This site on signal peptidase I poses a problem of mixed chemistry. Aromatic and aliphatic side chains on its strands lie among acidic and basic groups, many of them on loops, so an antibody must cover nonpolar surface without stranding charges away from water.

Target sequence: MTDWTSGNAAEDGQPTRGWLVGHFIDPSEGVRSSNDVEVKWGIHPAGDKRPEWTSDDQRTTLVLLVEGHFRVDVTDGSKTMERPGDYIMWGAGVDHSWEALADSVVMTVRWPSQT

Starting antibody Fv: VH: EVQLVESGGGLVQPGGSLRLSCAASGFTVSDFYMNWVRQAPGKGLEWVGEIDSDSKSPTTHYAESVKGRFTISRDDSKNSLYLQMNSLKTEDTAVYYCARLDRYNDIDRLYDPLDDPWGQGTTVTVSS VL: DIVMTQTPLSLSVTPGQPASISCKSSQSLDLFGVNSFLNWVLQKPGQSPQRLIYEVSNRDSGVPDRFSGSGSGTDFTLKISRVEAEDVGVYYCMQIRSLITFGQGTKLEIK

Co-folded model of the target and the binder:
């Protein structure tokens, strides 16, 4: 008996609108339930945007474009992600916002999972 | 308890204007996309428009049938949503509902499933 | 605009019998393998609309398990395994893939 799983992020994340890994995943899902890291497979229709800037998050966050065209804004900069593998990363306390410039898939990885 | 209450409906002549209000309780309207949906007598539901949750510079979208004539706004201090209807036509006759219709997803928020509350509706009649 | 077409527009059903409502979209509602941009809404006589099914197949709280939703792409179905008198009303599919549009509605009556 080995502690592993496989699947599809879009399918398996659907109950949470994209969360694949994190402390909030039901422990019956095995290794997807983690206190170390959170992973989201985000599906965003063109035109969607974050209406309010995020504040007061203490996690380190990586956002990486899988497909599409996606802009992330931070307090004093921005990154328009337009090809697969483009990314932006920020540490604790950095406010951010975003806009899907086309239908997009972005992956969010952040840590820790517990705060 | 989440509640939406529309008001301001009435009889108006073609070419006239009317402003509908929607008072919300049990949640903060500026945290969510808010919608207006209408239903003409004996007909089905028709989406009218939406306002997003941006507290500073909200974006609105409208159905083609009302674009340029209707304006959605909100007053965060009153926790209320508004529909300004100008250049009204007889085909605008309907019951108007406000609703919180969940379609939002974020890059880094944990989603909790939410209800789609609807108000009771307010009737607008456009007739000479 | 995504057009939603429902069939049938009217059903008359003997209590205890099944009912099935079809909803077809003018373009695929799938987005990168996610099939979640369709809801079902019920408007009972004299009442405001209320969501019944979200994200294709998930029943809202308090919705009996005799209701089930399914489908993907452009084709979606709502089924009622055994219709009861309280199920009367008008059923709408609602897409949320690109803004919001509703089907024409299906009126369910008891005979």
């Amino acid at each position: 008996m080995t502690d592993w799983t496989s699947g599809n992020a879009a399918e398996d994340g659907q109950p949470t609108r994209g969360w694949l890994v994190g402390h909030f995943i039901d422990p019956s899902e095995g290794v997807r339930s983690s206190n170390d890291v959170e992973v989201k497979w985000g599906i965003h229709p063109a035109g969607d945007k974050r209406p309010e800037w995020t504040s007061d998050d203490q996690r380190t966050t990586l956002v990486l474009l899988v497909e599409g065209h996606f802009r992330v804004d931070v307090t004093d900069g921005s990154k328009t992600m337009e090809r697969p593998g483009d990314y932006i990363m920020w540490g604790a306390g950095v406010d951010h916002s975003w806009e899907a410039l086309a239908d997009s898939v972005v992956m969010t990885v952040r840590w820790p999972s517990q705060t | 308890e989440v509640q939406l209450v529309e008001s301001g409906g009435g009889l108006v002549q073609p070419g006239g204007s009317l402003r509908l209000s929607c008072a919300a309780s049990g949640f903060t309207v500026s945290d969510f996309y808010m919608n207006w949906v209408r239903q003409a007598p004996g007909k089905g539901l028709e989406w009218v428009g939406e306002i997003d949750s941006d507290s500073k510079s909200p974006t609105t979208h409208y159905a083609e049938s009302v674009k340029g004539r209707f304006t959605i706004s909100r007053d965060d201090s009153k926790n209320s949503l508004y529909l300004q209807m100008n250049s009204l036509k007889t085909e605008d006759t309907a019951v108007y509902y406000c609703a919180r219709l969940d379609r939002y997803n974020d890059i880094d928020r944990l989603y909790d499933p939410l209800d789609d509350p609807w108000g009771q509706g307010t009737t607008v009649t456009v007739s000479s | 605009d995504i057009v939603m077409t429902q069939t049938p527009l009217s059903l008359s059903v003997t209590p205890g019998q099944p009912a099935s409502i079809s909803c077809k979209s003018s373009q695929s509602l799938d987005l990168f393998g996610v099939n979640s941009f369709l809801n079902w809404v019920l408007q009972k006589p004299g009442q405001s609309p209320q969501r019944l099914i979200y994200e294709v197949s998930n029943r809202d709280s308090g919705v009996p398990d005799r209701f089930s939703g399914s489908g993907s792409g452009t084709d979606f179905t709502l089924k009622i395994s055994r219709v009861e008198a309280e199920d009367v009303g008008v059923y709408y599919c609602m897409q949320i893939r690109s803004l919001i549009t509703f089907g024409q509605g299906t009126k369910l009556e008891i005979k």

All structures and binding effects described here are computed predictions, not measurements. Numbering runs sequentially along each chain. Each mutant is made from the template, meaning the best design so far.

## Light-chain Phe32→Trp

Light-chain Phe32, in CDR-L1, lies against target Ile43, Glu67, Asp103, Ser104 and Val105. After mutation to Trp, the binder is predicted to lose affinity relative to the template, so Phe stays. The indole keeps these contacts except Ile43, which suggests that the larger ring fits this patch less well.

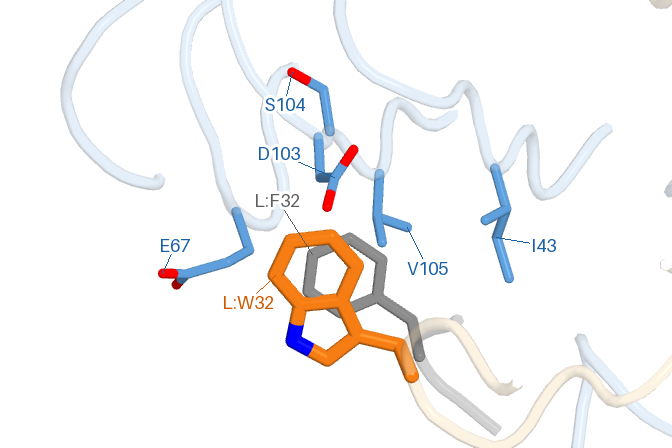
Light-chain Phe32→Trp, with the old side chain gray, the new one orange, and target Ile43, Glu67, Asp103, Ser104 and Val105 blue. Throughout, dashed lines are the polar contacts of just the one model drawn; the text follows the consensus of the predictions, so the two can differ.

## Light-chain Arg97→Tyr

Light-chain Arg97, in CDR-L3, forms a salt bridge with target Asp103. With Tyr here, predicted binding stays level, and the template keeps Arg. Tyrosine hydrogen-bonds to the same aspartate, so a neutral donor can apparently stand in for the charge.

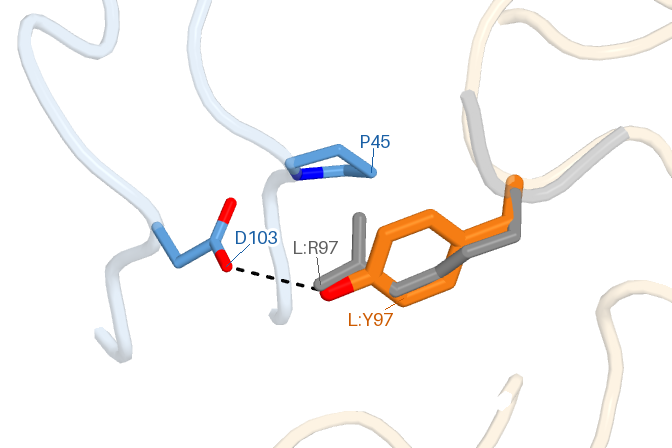
Light-chain Arg97→Tyr beside target Pro45 and Asp103.

## Heavy-chain Ile107→Thr

Heavy-chain Ile107, in CDR-H3, rests on target Phe70 and Trp98 and has a backbone hydrogen bond to target Thr108. The Thr mutant is expected to bind about as well as the template and is not retained. Threonine instead touches target Pro51 and makes a backbone hydrogen bond to target Lys40. Neighboring loop residues also change partners, which may offset the lost aromatic contacts.

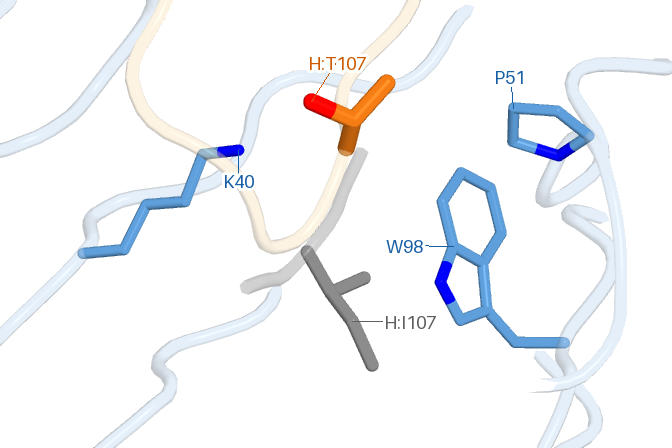
Heavy-chain Ile107→Thr near target Lys40, Pro51 and Trp98, with the old binder overlaid on the new pose.

## Heavy-chain Ser53→Arg

Heavy-chain Ser53, in CDR-H2, touches target Pro51. Grafting Arg onto the template here leaves its modelled grip unchanged, and Ser stays. Arginine hydrogen-bonds to the backbone of target Lys49, but heavy-chain Arg103 loses its salt bridge to target Asp48, possibly cancelling the gain.

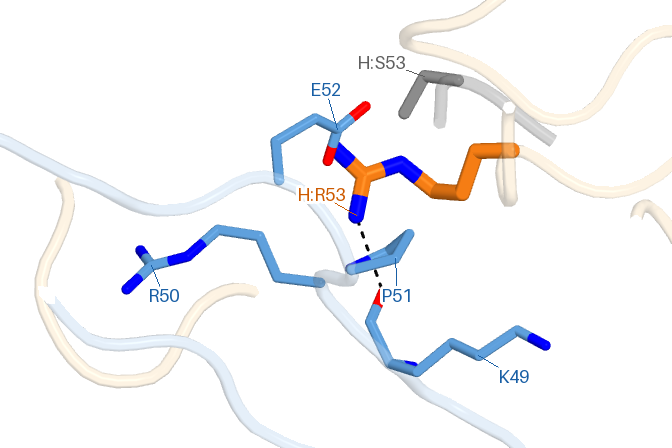
Heavy-chain Ser53→Arg beside target Lys49, Arg50, Pro51 and Glu52.

## Light-chain Leu31→Phe

Light-chain Leu31, in CDR-L1, contacts target Ile43, Pro45 and Asp103. Once it becomes Phe, the predicted interaction is strengthened, and this mutant becomes the template. The ring keeps those partners and adds target His44, Ser104 and Val105. Broader coverage of the strands probably outweighs the salt bridges lost elsewhere, to target Lys49 and Arg17.

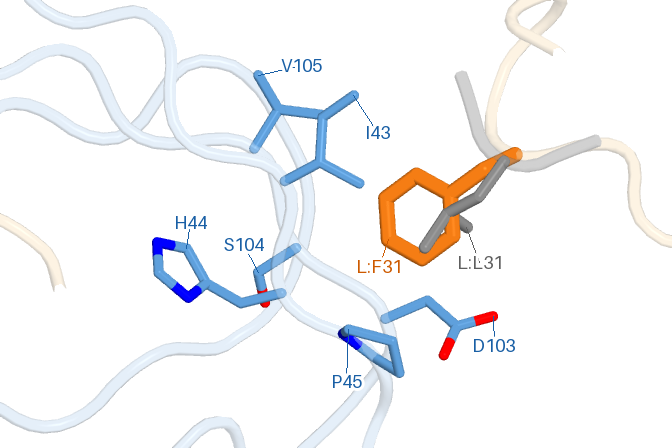
Light-chain Leu31→Phe with target Ile43, His44, Pro45, Asp103, Ser104 and Val105.

## Heavy-chain Tyr104→Trp

Heavy-chain Tyr104, in CDR-H3, sits against target Arg50, Pro51 and Trp98, with a backbone hydrogen bond to target Arg17. After mutation to Trp, the binder shows a computed gain in affinity, and the mutation is carried forward. The indole holds the same surface, reaches target Asp48 and hydrogen-bonds to the backbone of target Lys49. A larger ring bearing an NH donor seems well matched to this loop.

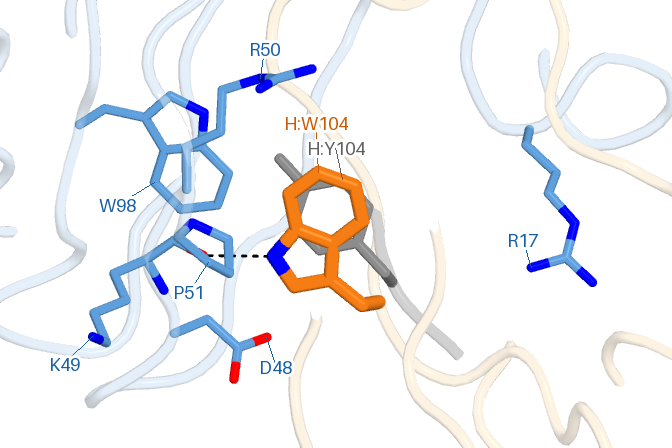
Heavy-chain Tyr104→Trp among target Arg17, Asp48, Lys49, Arg50, Pro51 and Trp98.

## Light-chain Arg97→Gly

Light-chain Arg97 still pairs with target Asp103. With Gly in its place, predicted binding drops sharply, so Arg stays. Glycine only grazes target Pro45 and offers the aspartate nothing. Given the tolerance of Tyr, the likely requirement is a side chain long enough to donate a hydrogen bond to that carboxylate.

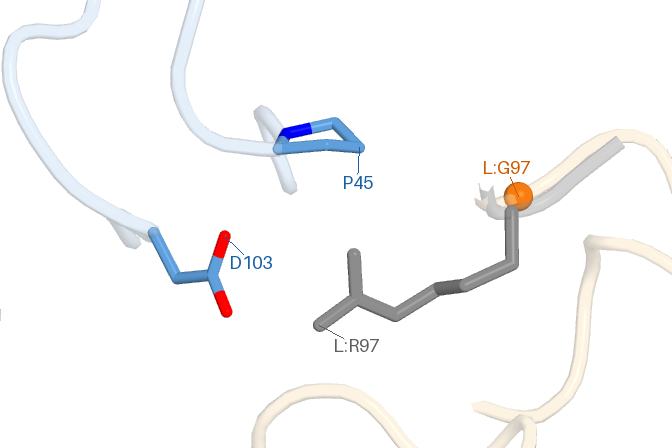
Light-chain Arg97→Gly near target Pro45 and Asp103.

## Heavy-chain Arg109→Gly

Heavy-chain Arg109, in CDR-H3, makes a backbone hydrogen bond to target Trp19 and lies near another positive charge, target Arg50. The Gly mutant is predicted to bind more avidly than the template and replaces it. Glycine itself hardly meets the target, but heavy-chain Asp108 and Tyr111 both settle against target Trp19. Extra room or backbone freedom may let the loop reseat, with relief of charge repulsion a possible further benefit.

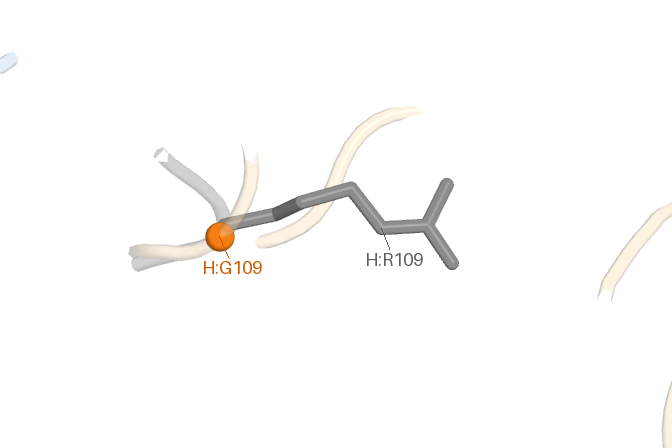
Heavy-chain Arg109→Gly, with no target residue close enough to be drawn.

## Heavy-chain Ile107→Ser

Heavy-chain Ile107 still lies on target Phe70 and Trp98. Grafting Ser here greatly loosens the template's predicted grip, and Ile stays. Serine finds no steady contact, and the pose shifts. It probably lacks the nonpolar bulk to anchor the loop. Threonine keeps isoleucine's β-branch, which may explain its tolerance, although that was on an earlier template.

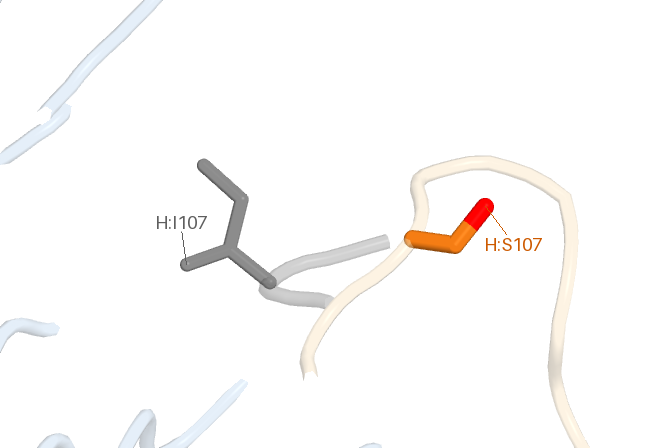
Heavy-chain Ile107→Ser, with the old binder overlaid on the new pose and no target residue near enough to draw.

## Light-chain Tyr54→Arg

Light-chain Tyr54, a framework residue, only brushes target Gln14 and Pro15. Once it becomes Arg, the modelled interaction is preserved, and the template is unchanged. Arginine adds a hydrogen bond to the backbone of target Gln14, perhaps too exposed to water to matter.

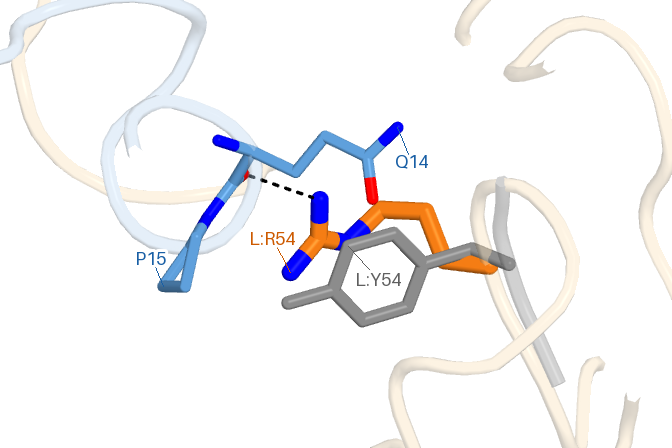
Light-chain Tyr54→Arg beside target Gln14 and Pro15.

## Heavy-chain Ile107→His

Histidine here replaces heavy-chain Ile107, the partner of target Phe70, Trp98 and Thr108. After this mutation, the binder is expected to show a large loss in affinity, so Ile remains. Histidine loses those contacts and merely skims target Arg50 and Pro51. A flat, polar ring apparently cannot take the place of a compact, branched side chain.

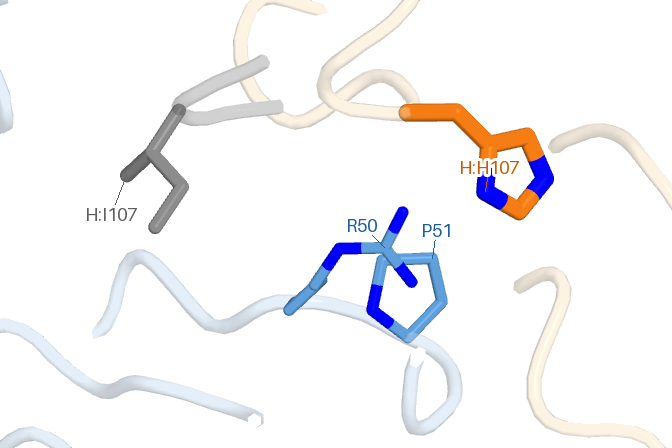
Heavy-chain Ile107→His near target Arg50 and Pro51, with the old binder overlaid on the new pose.

## Heavy-chain Tyr111→Gly

In the current template, heavy-chain Tyr111 of CDR-H3 lies against target Trp19, His23, Phe24 and Glu38 and hydrogen-bonds to target Glu38 and Arg59. Given Gly here, computed binding drops steeply, and Tyr is kept. Only a faint contact with target Arg17 remains. The likely cause is the joint loss of aromatic packing and hydrogen bonding.

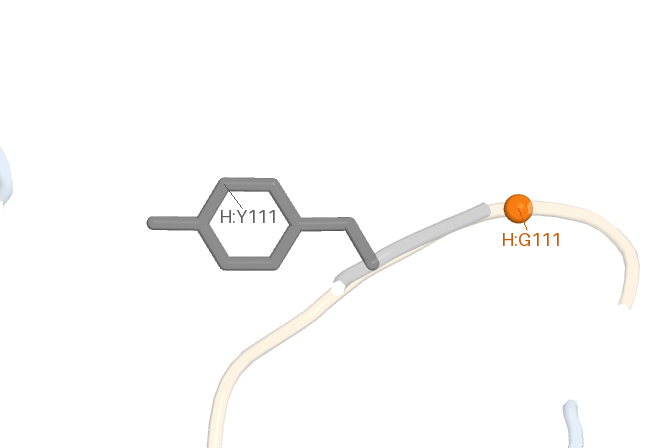
Heavy-chain Tyr111→Gly, with the old binder overlaid on the new pose and no target residue within drawing range.

## Light-chain Asn35→Asp

Light-chain Asn35, in CDR-L1, now has only a glancing contact with target Gln14. The Asp mutant is predicted to bind about as well as the template and is not adopted. Aspartate is just as peripheral, so its charge probably has little to act on.

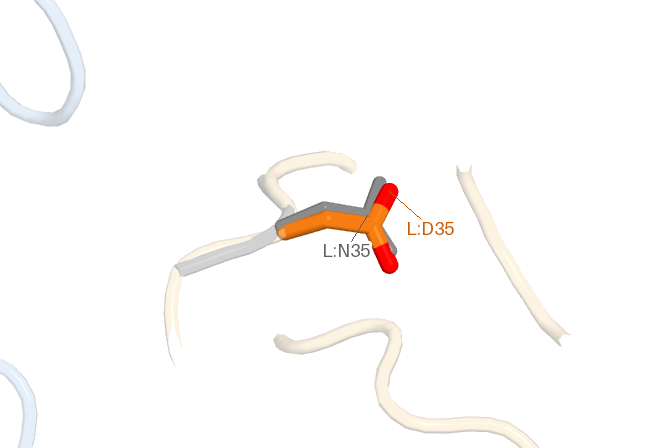
Light-chain Asn35→Asp, with no target residue close enough to be drawn.

## Heavy-chain Asp112→Gln

Heavy-chain Asp112, in CDR-H3, scarcely reaches target Arg17. Grafting Gln onto the template leaves its predicted grip unchanged, and Asp stays. Glutamine brushes target Pro15, Thr16, Arg17 and Phe24, apparently too lightly to contribute.

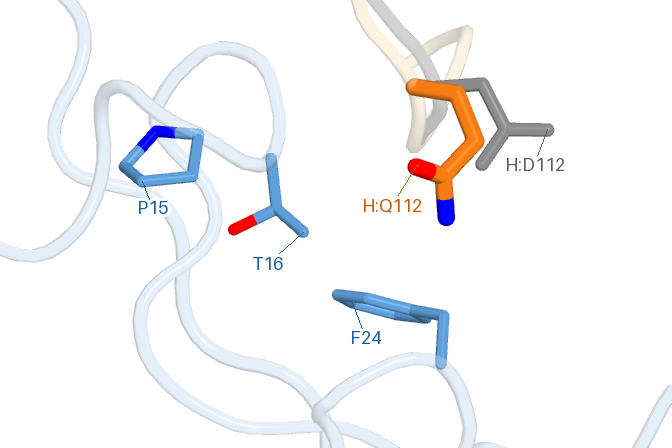
Heavy-chain Asp112→Gln near target Pro15, Thr16 and Phe24.

## Heavy-chain Gly109→Ser

Heavy-chain Gly109 has marginal contact with target Trp19 and Arg110. Once it becomes Ser, the predicted interaction is severely undermined, so Gly stays. Serine restores the backbone hydrogen bond to target Trp19 that arginine made, while CDR-H2 loses contacts with target Pro51 and Glu52. These changes do not readily explain so large a loss. Since neutral Ser also fares worse than Gly, glycine's advantage probably lies in size or flexibility more than in charge removal.

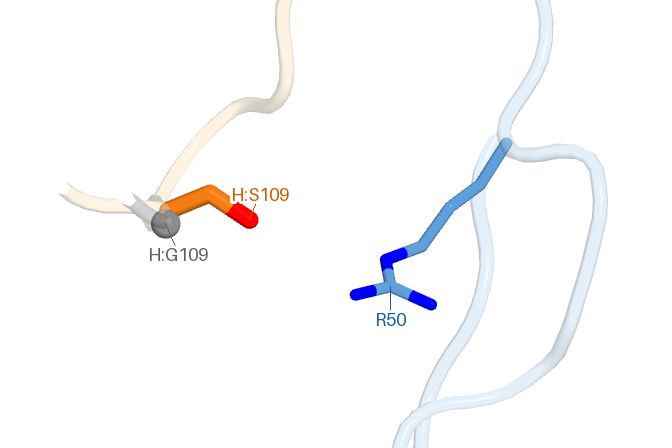
Heavy-chain Gly109→Ser near target Arg50.

## Heavy-chain Leu110→Trp

Heavy-chain Leu110, in CDR-H3, makes a backbone hydrogen bond to target Trp19. After mutation to Trp, the binder shows parity in predicted affinity with the template, which keeps Leu. The bond persists and the indole leans on target Arg17, suggesting that the backbone matters more here than the side chain.

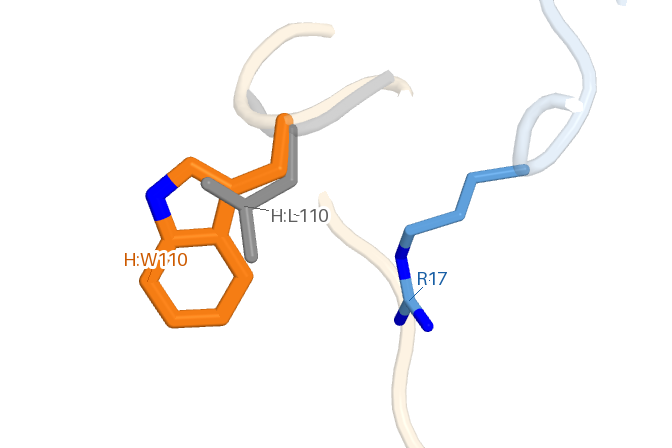
Heavy-chain Leu110→Trp beside target Arg17.

## The resulting design

The best design carries light-chain Leu31→Phe, heavy-chain Tyr104→Trp and heavy-chain Arg109→Gly. It is predicted to bind far better than the starting Fv, and its interface is modelled with confidence.

Final sequence: VH: EVQLVESGGGLVQPGGSLRLSCAASGFTVSDFYMNWVRQAPGKGLEWVGEIDSDSKSPTTHYAESVKGRFTISRDDSKNSLYLQMNSLKTEDTAVYYCARLDRWNDIDGLYDPLDDPWGQGTTVTVSS VL: DIVMTQTPLSLSVTPGQPASISCKSSQSLDFFGVNSFLNWVLQKPGQSPQRLIYEVSNRDSGVPDRFSGSGSGTDFTLKISRVEAEDVGVYYCMQIRSLITFGQGTKLEIK

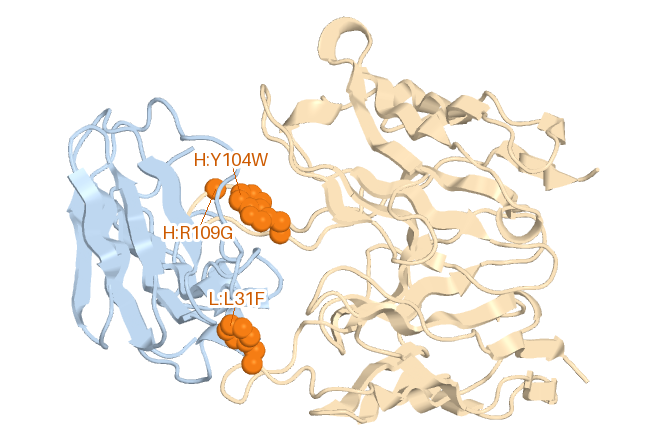
The whole final complex, with the target pale blue, the binder pale orange and the side chains that differ from the start as orange spheres.

## What this target wants

The predictions favor an interface carried by CDR-H3. They call for a branched hydrophobic residue at heavy-chain 107 against target Phe70 and Trp98, Trp at heavy-chain 104 along target Lys49 to Pro51, Tyr at heavy-chain 111 against target Trp19, Phe24 and Glu38, and Gly at heavy-chain 109. Heavy-chain Asp102, Asp106 and Asp108 pair with target Arg17, Arg50 and Arg110, although no mutant tests them.

Phe is favored at light-chain 31 and 32, over target Asp103 to Val105, as is a long hydrogen-bond donor at light-chain 97 for target Asp103.

The predictions argue against Ser or His at heavy-chain 107, Arg or Ser at heavy-chain 109, Trp at light-chain 32, and stripping the side chain from heavy-chain 111 or light-chain 97. Isolated contacts added at the rim bring little predicted benefit.